A protein surface made of two packed helices and the loop beside them sets a mixed problem for a binder. Its middle is greasy, a patch of aliphatic and aromatic side chains that rewards apolar contact. Around that patch stand arginines, which carry positive charge, and a short polar stretch rich in serine and glycine, where hydrogen bonds matter more than bulk. A binder has to satisfy all three at once. The surface here belongs to a STAS domain-containing protein from Sulfitobacter, and the binder is a nanobody, which reaches its target mainly through three loops, CDR1, CDR2 and CDR3. All structures and all binding outcomes below are computed by a structure prediction model; no assay has measured any of them.

Target sequence: MTCKIMLSDRLHSGKADDLIRLLAQKSGQDITIDGLKVLSVGARAAEILLRFQRFCLSSGHVFQIEASPDFVDDLRLMGMAEALLGGEQPL

Starting nanobody sequence: QVQLVESGGGLVQAGGSLRLSCAASRRNSGFVDMAWFRQAPGKEREFVAKILVFIEETTYGDSVKGRFTISRDNAEYLVYLQMDSLKPEDTAVYYCAATRNGSKPSSAGDYDYWGQGTQVTVSS

In silico complex, binder last:
């Protein structure tokens, strides 16, 4: 069963608690993150997504992100694109 | 069926330390939020500490802040409660609890899985 989670367009540090709570509701499922409308992502939000990915994978579930070009660019600047996007978006 | 098992309880003098452990029967249980509660005779079950697993964010009850530490061992799928500077008021049965829905757990009613409890007794 795959759960799709829609991200807001700007994922700055002030949104971190909201993101954590949203993701925490989705344990025990395969996850697709809909990031196609994301205009910017901060380091804290990217770290939260990475930690949630690791949690999903360790629980035996699929985790993937559908990322907009701006989302990919911000992840590349932080050195996190390969980790979060499965290496399909190298620097 | 996933089961939680506590260990590490016992008798200790005031000012001493104990470390409680909680083991889940399956490593891939998907618990997003794990917690410790305690219940003294004649009292309601009290929140002690919780950890939101994927971000390792910890929250503590006011009566234990600065003295107790909740932590997790990812390799062994264990949750610990390190209890330092113990007081006679800490005497209780300590319960491990867990849930797969961690959006707002802060009371006993928000947890779906419970251990049998382990007794902690702090003498003067």
């Amino acid at each position: 069963m795959t759960c799709k989670i829609m991200l807001s367009d700007r994922l700055h540090s002030g949104k971190a608690d909201d993101l954590i709570r949203l993701l925490a509701q989705k344990s025990g499922q395969d996850i697709t993150i809909d990031g196609l409308k994301v205009l910017s992502v901060g380091a804290r939000a990217a770290e939260i997504l990475l930690r949630f990915q690791r949690f999903c994978l360790s629980s035996g579930h699929v985790f993937q992100i559908e990322a907009s070009p701006d989302f990919v660019d911000d992840l590349r600047l932080m050195g996190m694109a390969e980790a979060l996007l499965g290496g399909e978006q190298p620097l | 069926q996933v089961q939680l098992v506590e260990s590490g309880g016992g008798l200790v003098q005031a000012g001493g330390s104990l470390r409680l452990s909680c083991a889940a029967s399956r490593r891939n249980s998907g618990f997003v939020d794990m917690a410790w509660f305690r219940q003294a005779p004649g009292k309601e079950r009290e929140f002690v500490a919780k950890i939101l697993v994927f971000i390792e964010e910890t929250t503590y009850g006011d009566s234990v802040k600065g003295r107790f530490t909740i932590s997790r061992d990812n390799a062994e799928y264990l949750v610990y409660l390190q209890m330092d500077s113990l007081k006679p008021e800490d005497t209780a049965v300590y319960y491990c609890a867990a849930t797969r829905n961690g959006s707002k757990p802060s009371s006993a009613g928000d947890y779906d899985y419970w251990g049998q409890g382990t007794q902690v007794t702090v003498s003067s």

Residues are numbered sequentially along each chain, not by an antibody scheme. In the starting model, the binder's Phe54, in CDR2, sits in the greasy patch against the target's Ile20, Leu23, Ala24, Phe52 and Phe55, and also touches Arg51. Binder residues Val53 and Ile55 flank it, on Phe55 and on Ile20 and Arg51 respectively. From CDR1, Val32 reaches Ala24, Ser27 and Phe55, while Asn28 and Gly30 meet the target's serines. Glu57 of the binder lies uncomfortably near the target's Asp17, a like charge.

When N101S and S103D, both in CDR3, are introduced into the working design, predicted binding to the target improves. Asn101 touches Ala24 and Gln25 only lightly, whereas Ser101 hydrogen-bonds through its side chain to the backbone of Gln25. Ser103 has no steady partner; Asp103 lies against Arg21, where a negative charge probably suits the positive one. The two mutations arrive together, so their shares cannot be separated. Both are carried forward.

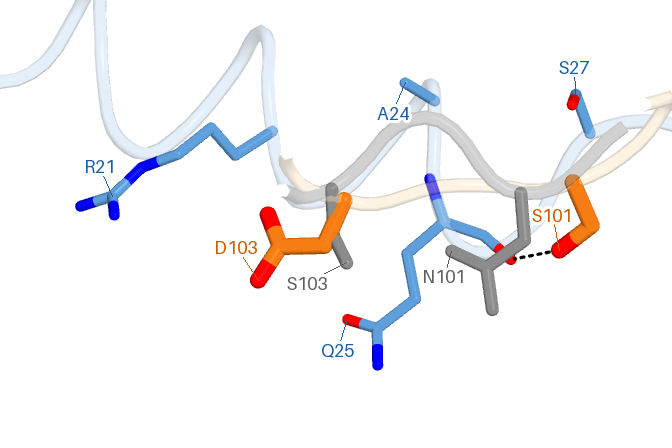
Close-up of N101S and S103D, with the old side chains in gray, the new ones in orange and the target's Arg21, Ala24, Gln25 and Ser27 in blue. Throughout, dashed lines are the polar contacts of just the one model drawn; only those that persist from model to model count as bonds in the text.

Probably, I55L in CDR2 with A108P in CDR3 leaves the binder binding the target far less tightly. Leu55 keeps the contacts of Ile55 with Ile20, Ile48 and Arg51, and residue 108 has no steady contact in either form. The binder nevertheless shifts on the target: Glu57 gains a salt bridge with Arg44, and Val32 loses Ser27. The contacts at the mutated positions do not explain so large a drop. The working design stands.

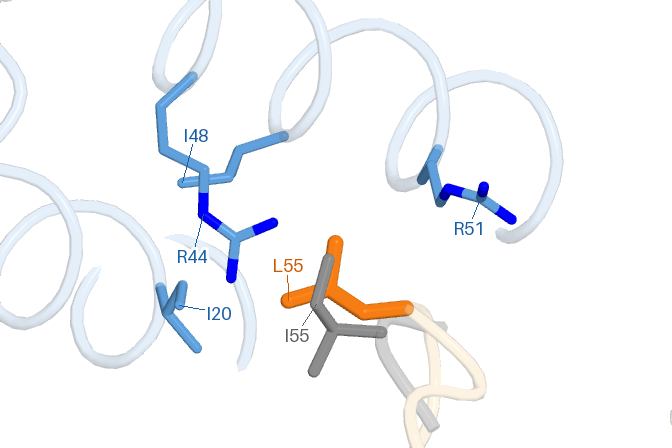
Close-up of I55L, with the target's Ile20, Arg44, Ile48 and Arg51.

With I55L and E56D applied, neighbors in CDR2, binding to the target is presumably much reduced. Leu55 again covers the same three target residues and adds a backbone hydrogen bond to Arg51. Asp56, like Glu56 before it, only grazes Arg51. The pose moves once more, and Val32 loses both Ser27 and Phe55, which may cost more apolar contact than Phe54 recovers by reaching Ile48. This variant is set aside.

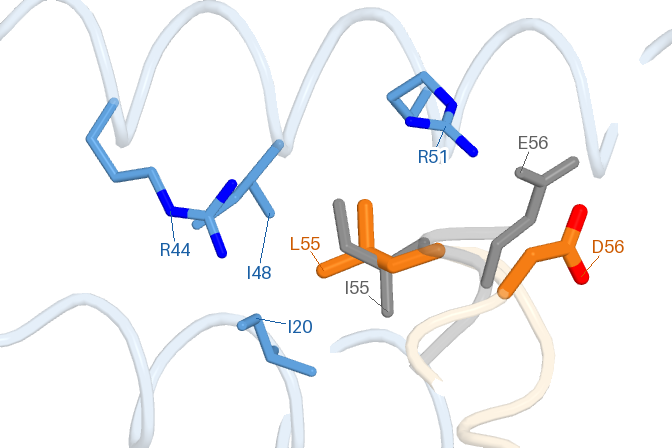
Close-up of I55L and E56D, with the target's Ile20, Arg44, Ile48 and Arg51.

Per the model, M34R in CDR1 together with I55L probably lowers affinity for the target by a wide margin. Neither Met34 nor Arg34 makes steady contact with the target. Leu55 behaves as in the previous variant, but in the shifted pose both Val32 and Val53 let go of Phe55, and the binder's Glu76 comes to rest there instead. Trading valines for a charged residue beside an aromatic ring is plausibly a poor exchange. The working design is unchanged.

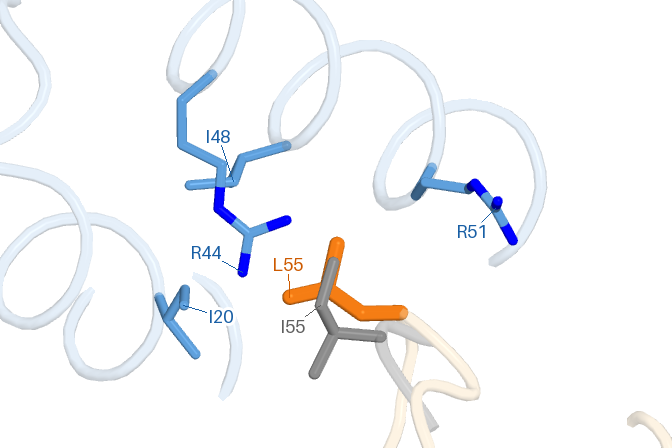
Close-up of I55L, with the target's Ile20, Arg44, Ile48 and Arg51.

Predicted binding of the target by this binder after I55L alone deteriorates severely. This variant isolates the mutation: in this background, leucine at 55 is enough to bring the large loss without any partner. Its own contacts with Ile20, Ile48 and Arg51 survive, and Glu57 even exchanges its like-charged neighbor Asp17 for a salt bridge with Arg44. What goes missing is Val32 against Ser27 and Phe55. Isoleucine and leucine are equally greasy and equal in size, so the difference probably lies in shape and its effect on the pose, not in polarity. Ile55 stays.

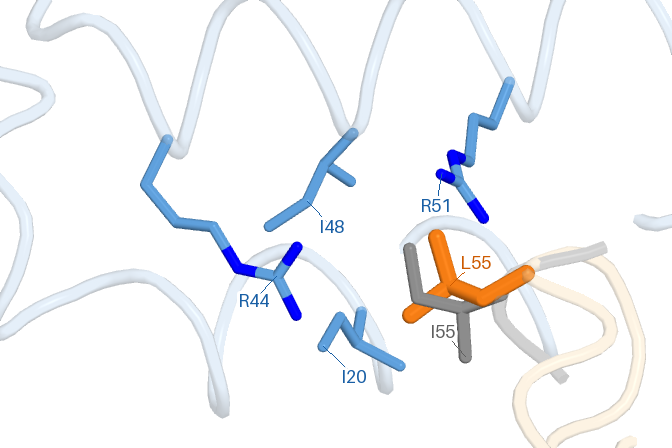
Close-up of I55L, with the target's Ile20, Arg44, Ile48 and Arg51.

When I55L and S106F are introduced into the working design, predicted binding to the target declines steeply. Position 106, in CDR3, has no steady target contact as serine or as phenylalanine, so the added aromatic ring finds nothing to cover. The contact changes match those of I55L alone, which probably accounts for most of the result. Neither mutation is kept.

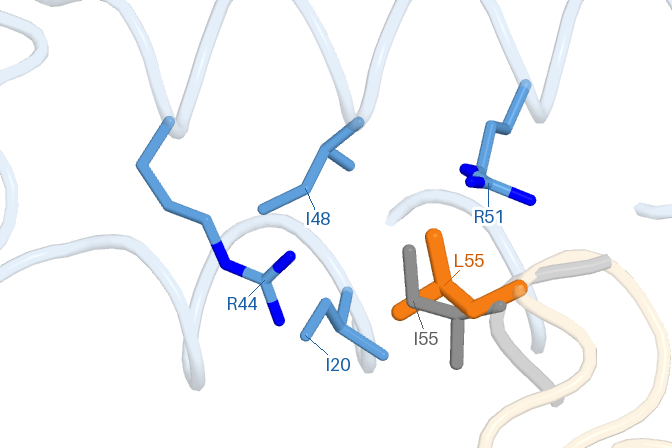
Close-up of I55L, with the target's Ile20, Arg44, Ile48 and Arg51.

Probably, V53Y in CDR2 with R100N in CDR3 leaves the binder binding the target less tightly. Tyr53 still lies against Phe55, as Val53 does. Arg100 holds Ser27 through a backbone hydrogen bond; Asn100 loses it and merely brushes Arg21. The pose shifts and Val32 again leaves Ser27 and Phe55. The lost hold on the serine loop may contribute, though the pair cannot be untangled here. The working design remains as it was.

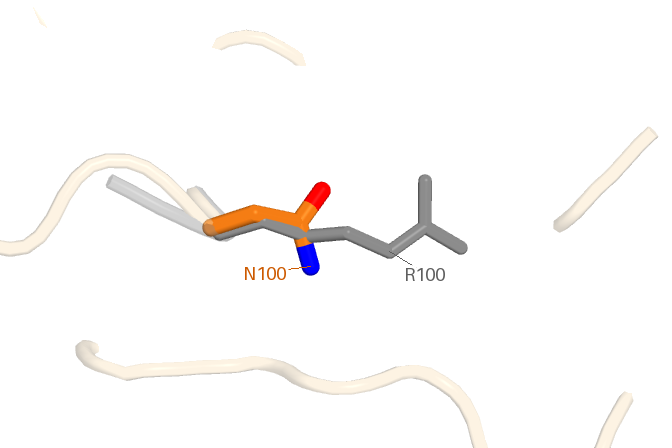
Close-up of R100N, with the old binder laid onto the new pose and no target residue close enough to be drawn.

With R100G applied, binding to the target is presumably reduced by a large margin. The hydrogen bond to Ser27 disappears although it comes from the backbone, which residue 100 keeps whatever its side chain. Gly100 has no side chain to offer and only skims Gln25. In the shifted pose Asp33 gains a salt bridge with Arg21 and Asn28 reaches Gly28 of the target, yet Val32 loses Ser27 and Phe55. The new polar contacts evidently do not compensate in the model. Arg100 is retained.

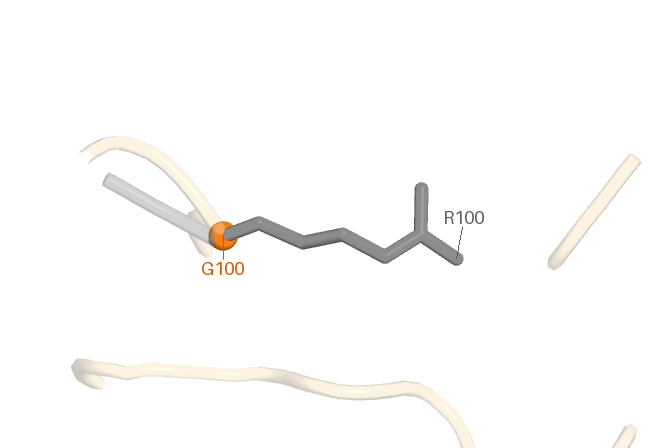
Close-up of R100G, with the old binder laid onto the new pose and no target residue close enough to be drawn.

Per the model, E56D in CDR2 and T99V in CDR3 together probably boost affinity for the target. Glu56 only grazes Arg51, while the shorter Asp56 forms a salt bridge with it, a natural match of opposite charges. Residue 99 has no steady target contact before or after. Ser101 also comes to lie against Ser27. The salt bridge is the likelier reason, but T99V was not tried alone. Both mutations join the working design.

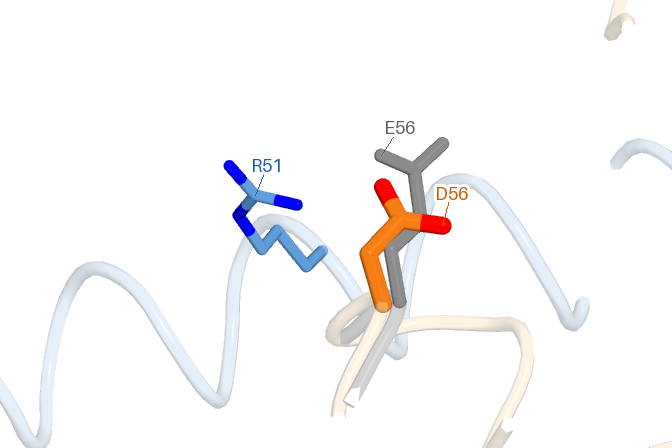
Close-up of E56D, with the target's Arg51.

Predicted binding of the target by this binder after I55T and R100Y deteriorates. Ile55 touches Ile20, Ile48 and Arg51; Thr55, smaller and more polar, keeps only Ile20. Tyr100 preserves the backbone hydrogen bond to Ser27. The lost apolar contact at 55 is therefore the more probable cause, though this variant alone does not prove it. The working design is kept.

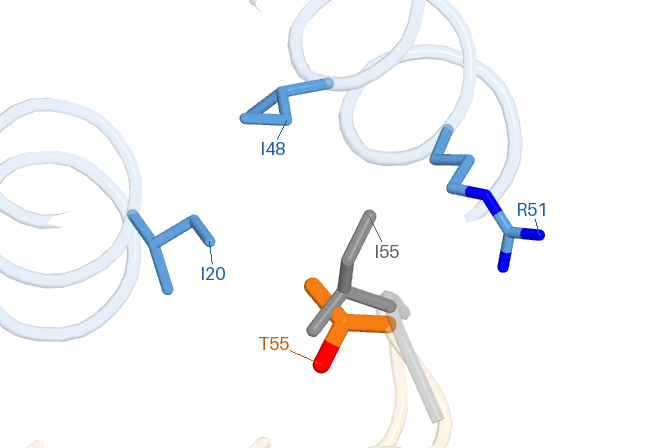
Close-up of I55T, with the target's Ile20, Ile48 and Arg51.

When D33F, in CDR1, is introduced into the working design, predicted binding to the target improves. Asp33 has no steady partner in this pose; Phe33 makes a light contact with Ala24, where an apolar ring probably fits better than a charge. Around it, Asn28 gains a side-chain hydrogen bond to the backbone of Ser58, and Asp103 now forms a salt bridge with Arg21. Against that, Ile55 loses Ile48 and Glu57 loses its own salt bridge with Arg21. The mutation acts alone and is carried forward.

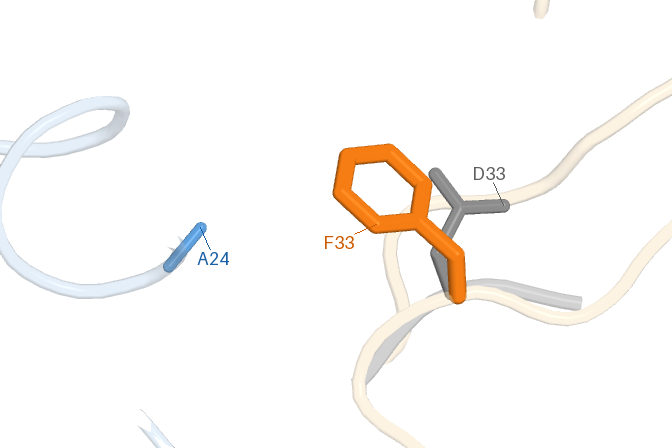
Close-up of D33F, with the target's Ala24.

Probably, I55L with S107Y in CDR3 leaves the binder binding the target about as tightly. Leu55 reaches Ile48 and Arg51 as well as Ile20, but Phe54 gives up Ile20 and Ala24, and Asn28 drops its hydrogen bond to Ser58. These gains and losses may roughly cancel. Tyr107, like Ser107, has no steady contact. The working design is not replaced.

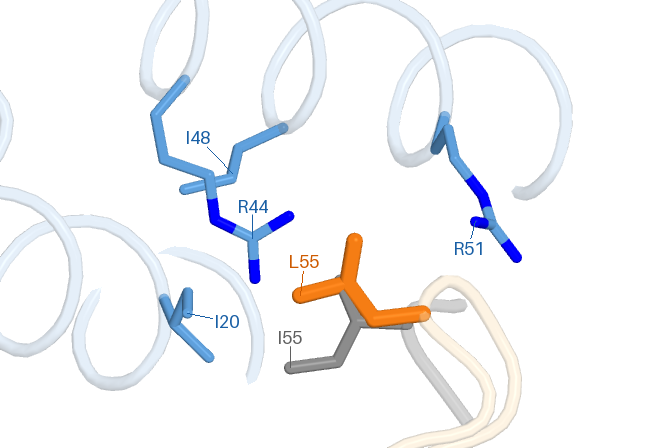
Close-up of I55L, with the target's Ile20, Arg44, Ile48 and Arg51.

With R100Y applied, binding to the target is presumably maintained. Tyr100 makes the same backbone hydrogen bond to Ser27 as Arg100, and Ser101 adds contact with Gln25. Since the shared bond does not involve the side chain, exchanging a charged residue for an aromatic one probably matters little. Arg100 stays in place.

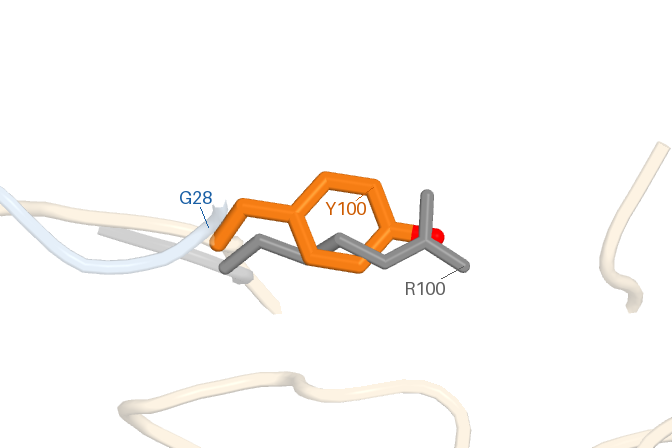
Close-up of R100Y, with the target's Gly28.

Per the model, N28Q and F31I, both in CDR1, together probably lower affinity for the target. Asn28 hydrogen-bonds to the backbone of Ser58 and lies against that residue; the longer Gln28 rests on Ser59 and makes no such bond. Residue 31 touches Phe55 only lightly in either form. The missing hydrogen bond is a reasonable suspect, but the aromatic ring is lost too. Neither mutation is adopted.

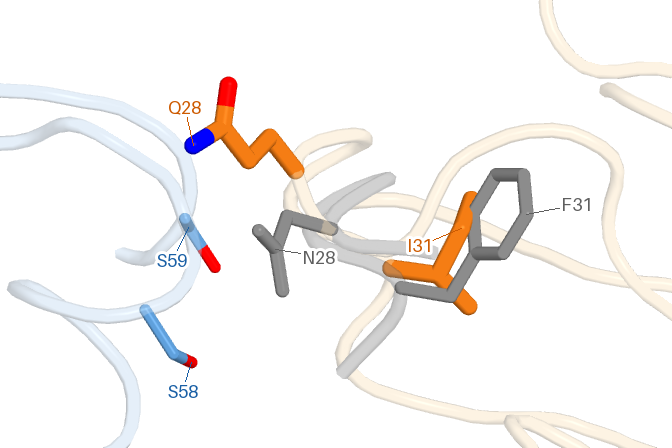
Close-up of N28Q and F31I, with the target's Ser58 and Ser59.

Predicted binding of the target by this binder after I55L and P105M remains comparable. Leu55 once more gains Ile48 and Arg51 while Phe54 retreats from Ile20 and Ala24. Glu57 picks up a salt bridge with Arg44, but Asp103 keeps only looser contact with Arg21 in place of its own. Position 105, in CDR3, has no steady contact either way. The balance again looks roughly even, and the working design stands.

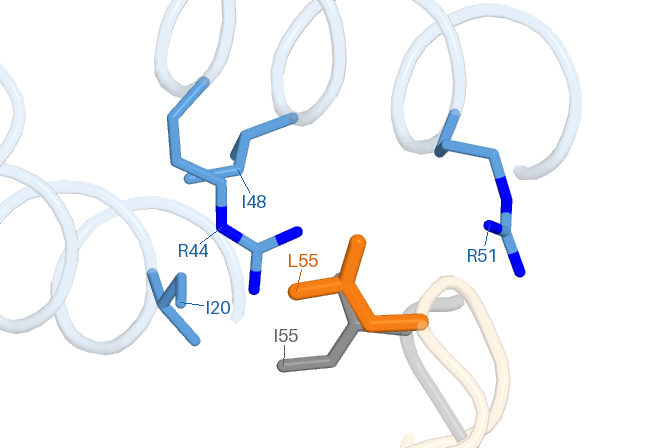
Close-up of I55L, with the target's Ile20, Arg44, Ile48 and Arg51.

When G30H and F31Y, neighbors in CDR1, are introduced into the working design, predicted binding to the target declines. Gly30 lightly touches Ser27, Phe55 and Ser59; the bulkier His30 settles on Ser59. Tyr31 contacts Phe55 as faintly as Phe31 does. Meanwhile Asn28 loses Ser58 entirely, and Ser101 leaves Ser27. Added size at 30 may disturb these neighbors, though the pair is not separated. Both mutations are dropped.

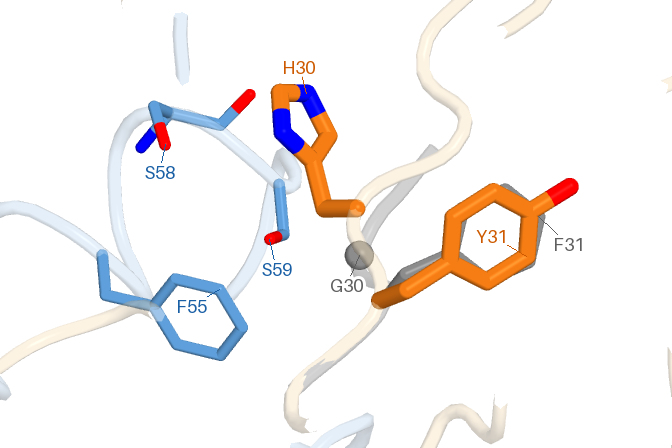
Close-up of G30H and F31Y, with the target's Phe55, Ser58 and Ser59.

The best design overall is therefore the one completed by D33F. It carries D33F, E56D, T99V, N101S and S103D, and its predicted binding is far better than that of the starting nanobody.

Final nanobody sequence: QVQLVESGGGLVQAGGSLRLSCAASRRNSGFVFMAWFRQAPGKEREFVAKILVFIDETTYGDSVKGRFTISRDNAEYLVYLQMDSLKPEDTAVYYCAAVRSGDKPSSAGDYDYWGQGTQVTVSS

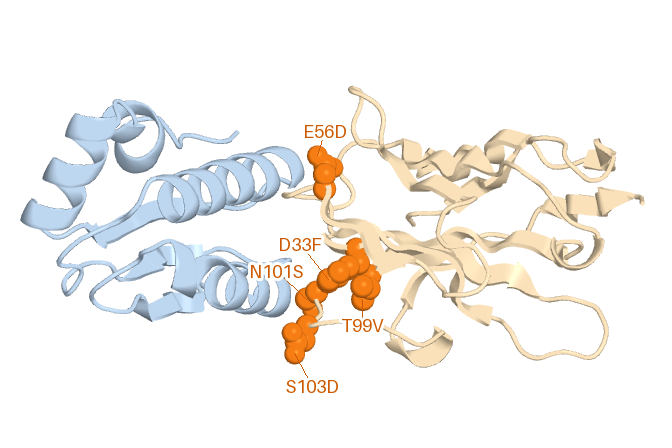
The whole final complex, with the target in pale blue, the binder in pale orange and the side chains that differ from the start as orange spheres.

The predictions favor a binder that fills the greasy center and answers the charges around it. Phe54 is the core, helped by Val32 and Val53 on Phe55. Position 55 wants an apolar side chain: threonine fares worse alongside R100Y, and leucine, ruinous in the earlier background, is roughly neutral in the later one when paired with other mutations, so isoleucine is the safer choice. Aspartates at 56 and 103 suit Arg51 and Arg21, though each came with a partner, and E56D did not rescue I55L. An apolar ring at 33 is favored over a charge. Along the serines, asparagine at 28 and a small residue at 30 look preferable, with the doubt that both were changed only in pairs. Position 100 needs its backbone bond to Ser27: arginine and tyrosine keep it, while asparagine and glycine lose it. What to avoid is any change that loosens Val32 or shifts the pose, even when it adds a salt bridge elsewhere. One flaw remains untested: the binder's Lys104 lies against Arg21, like charge beside like.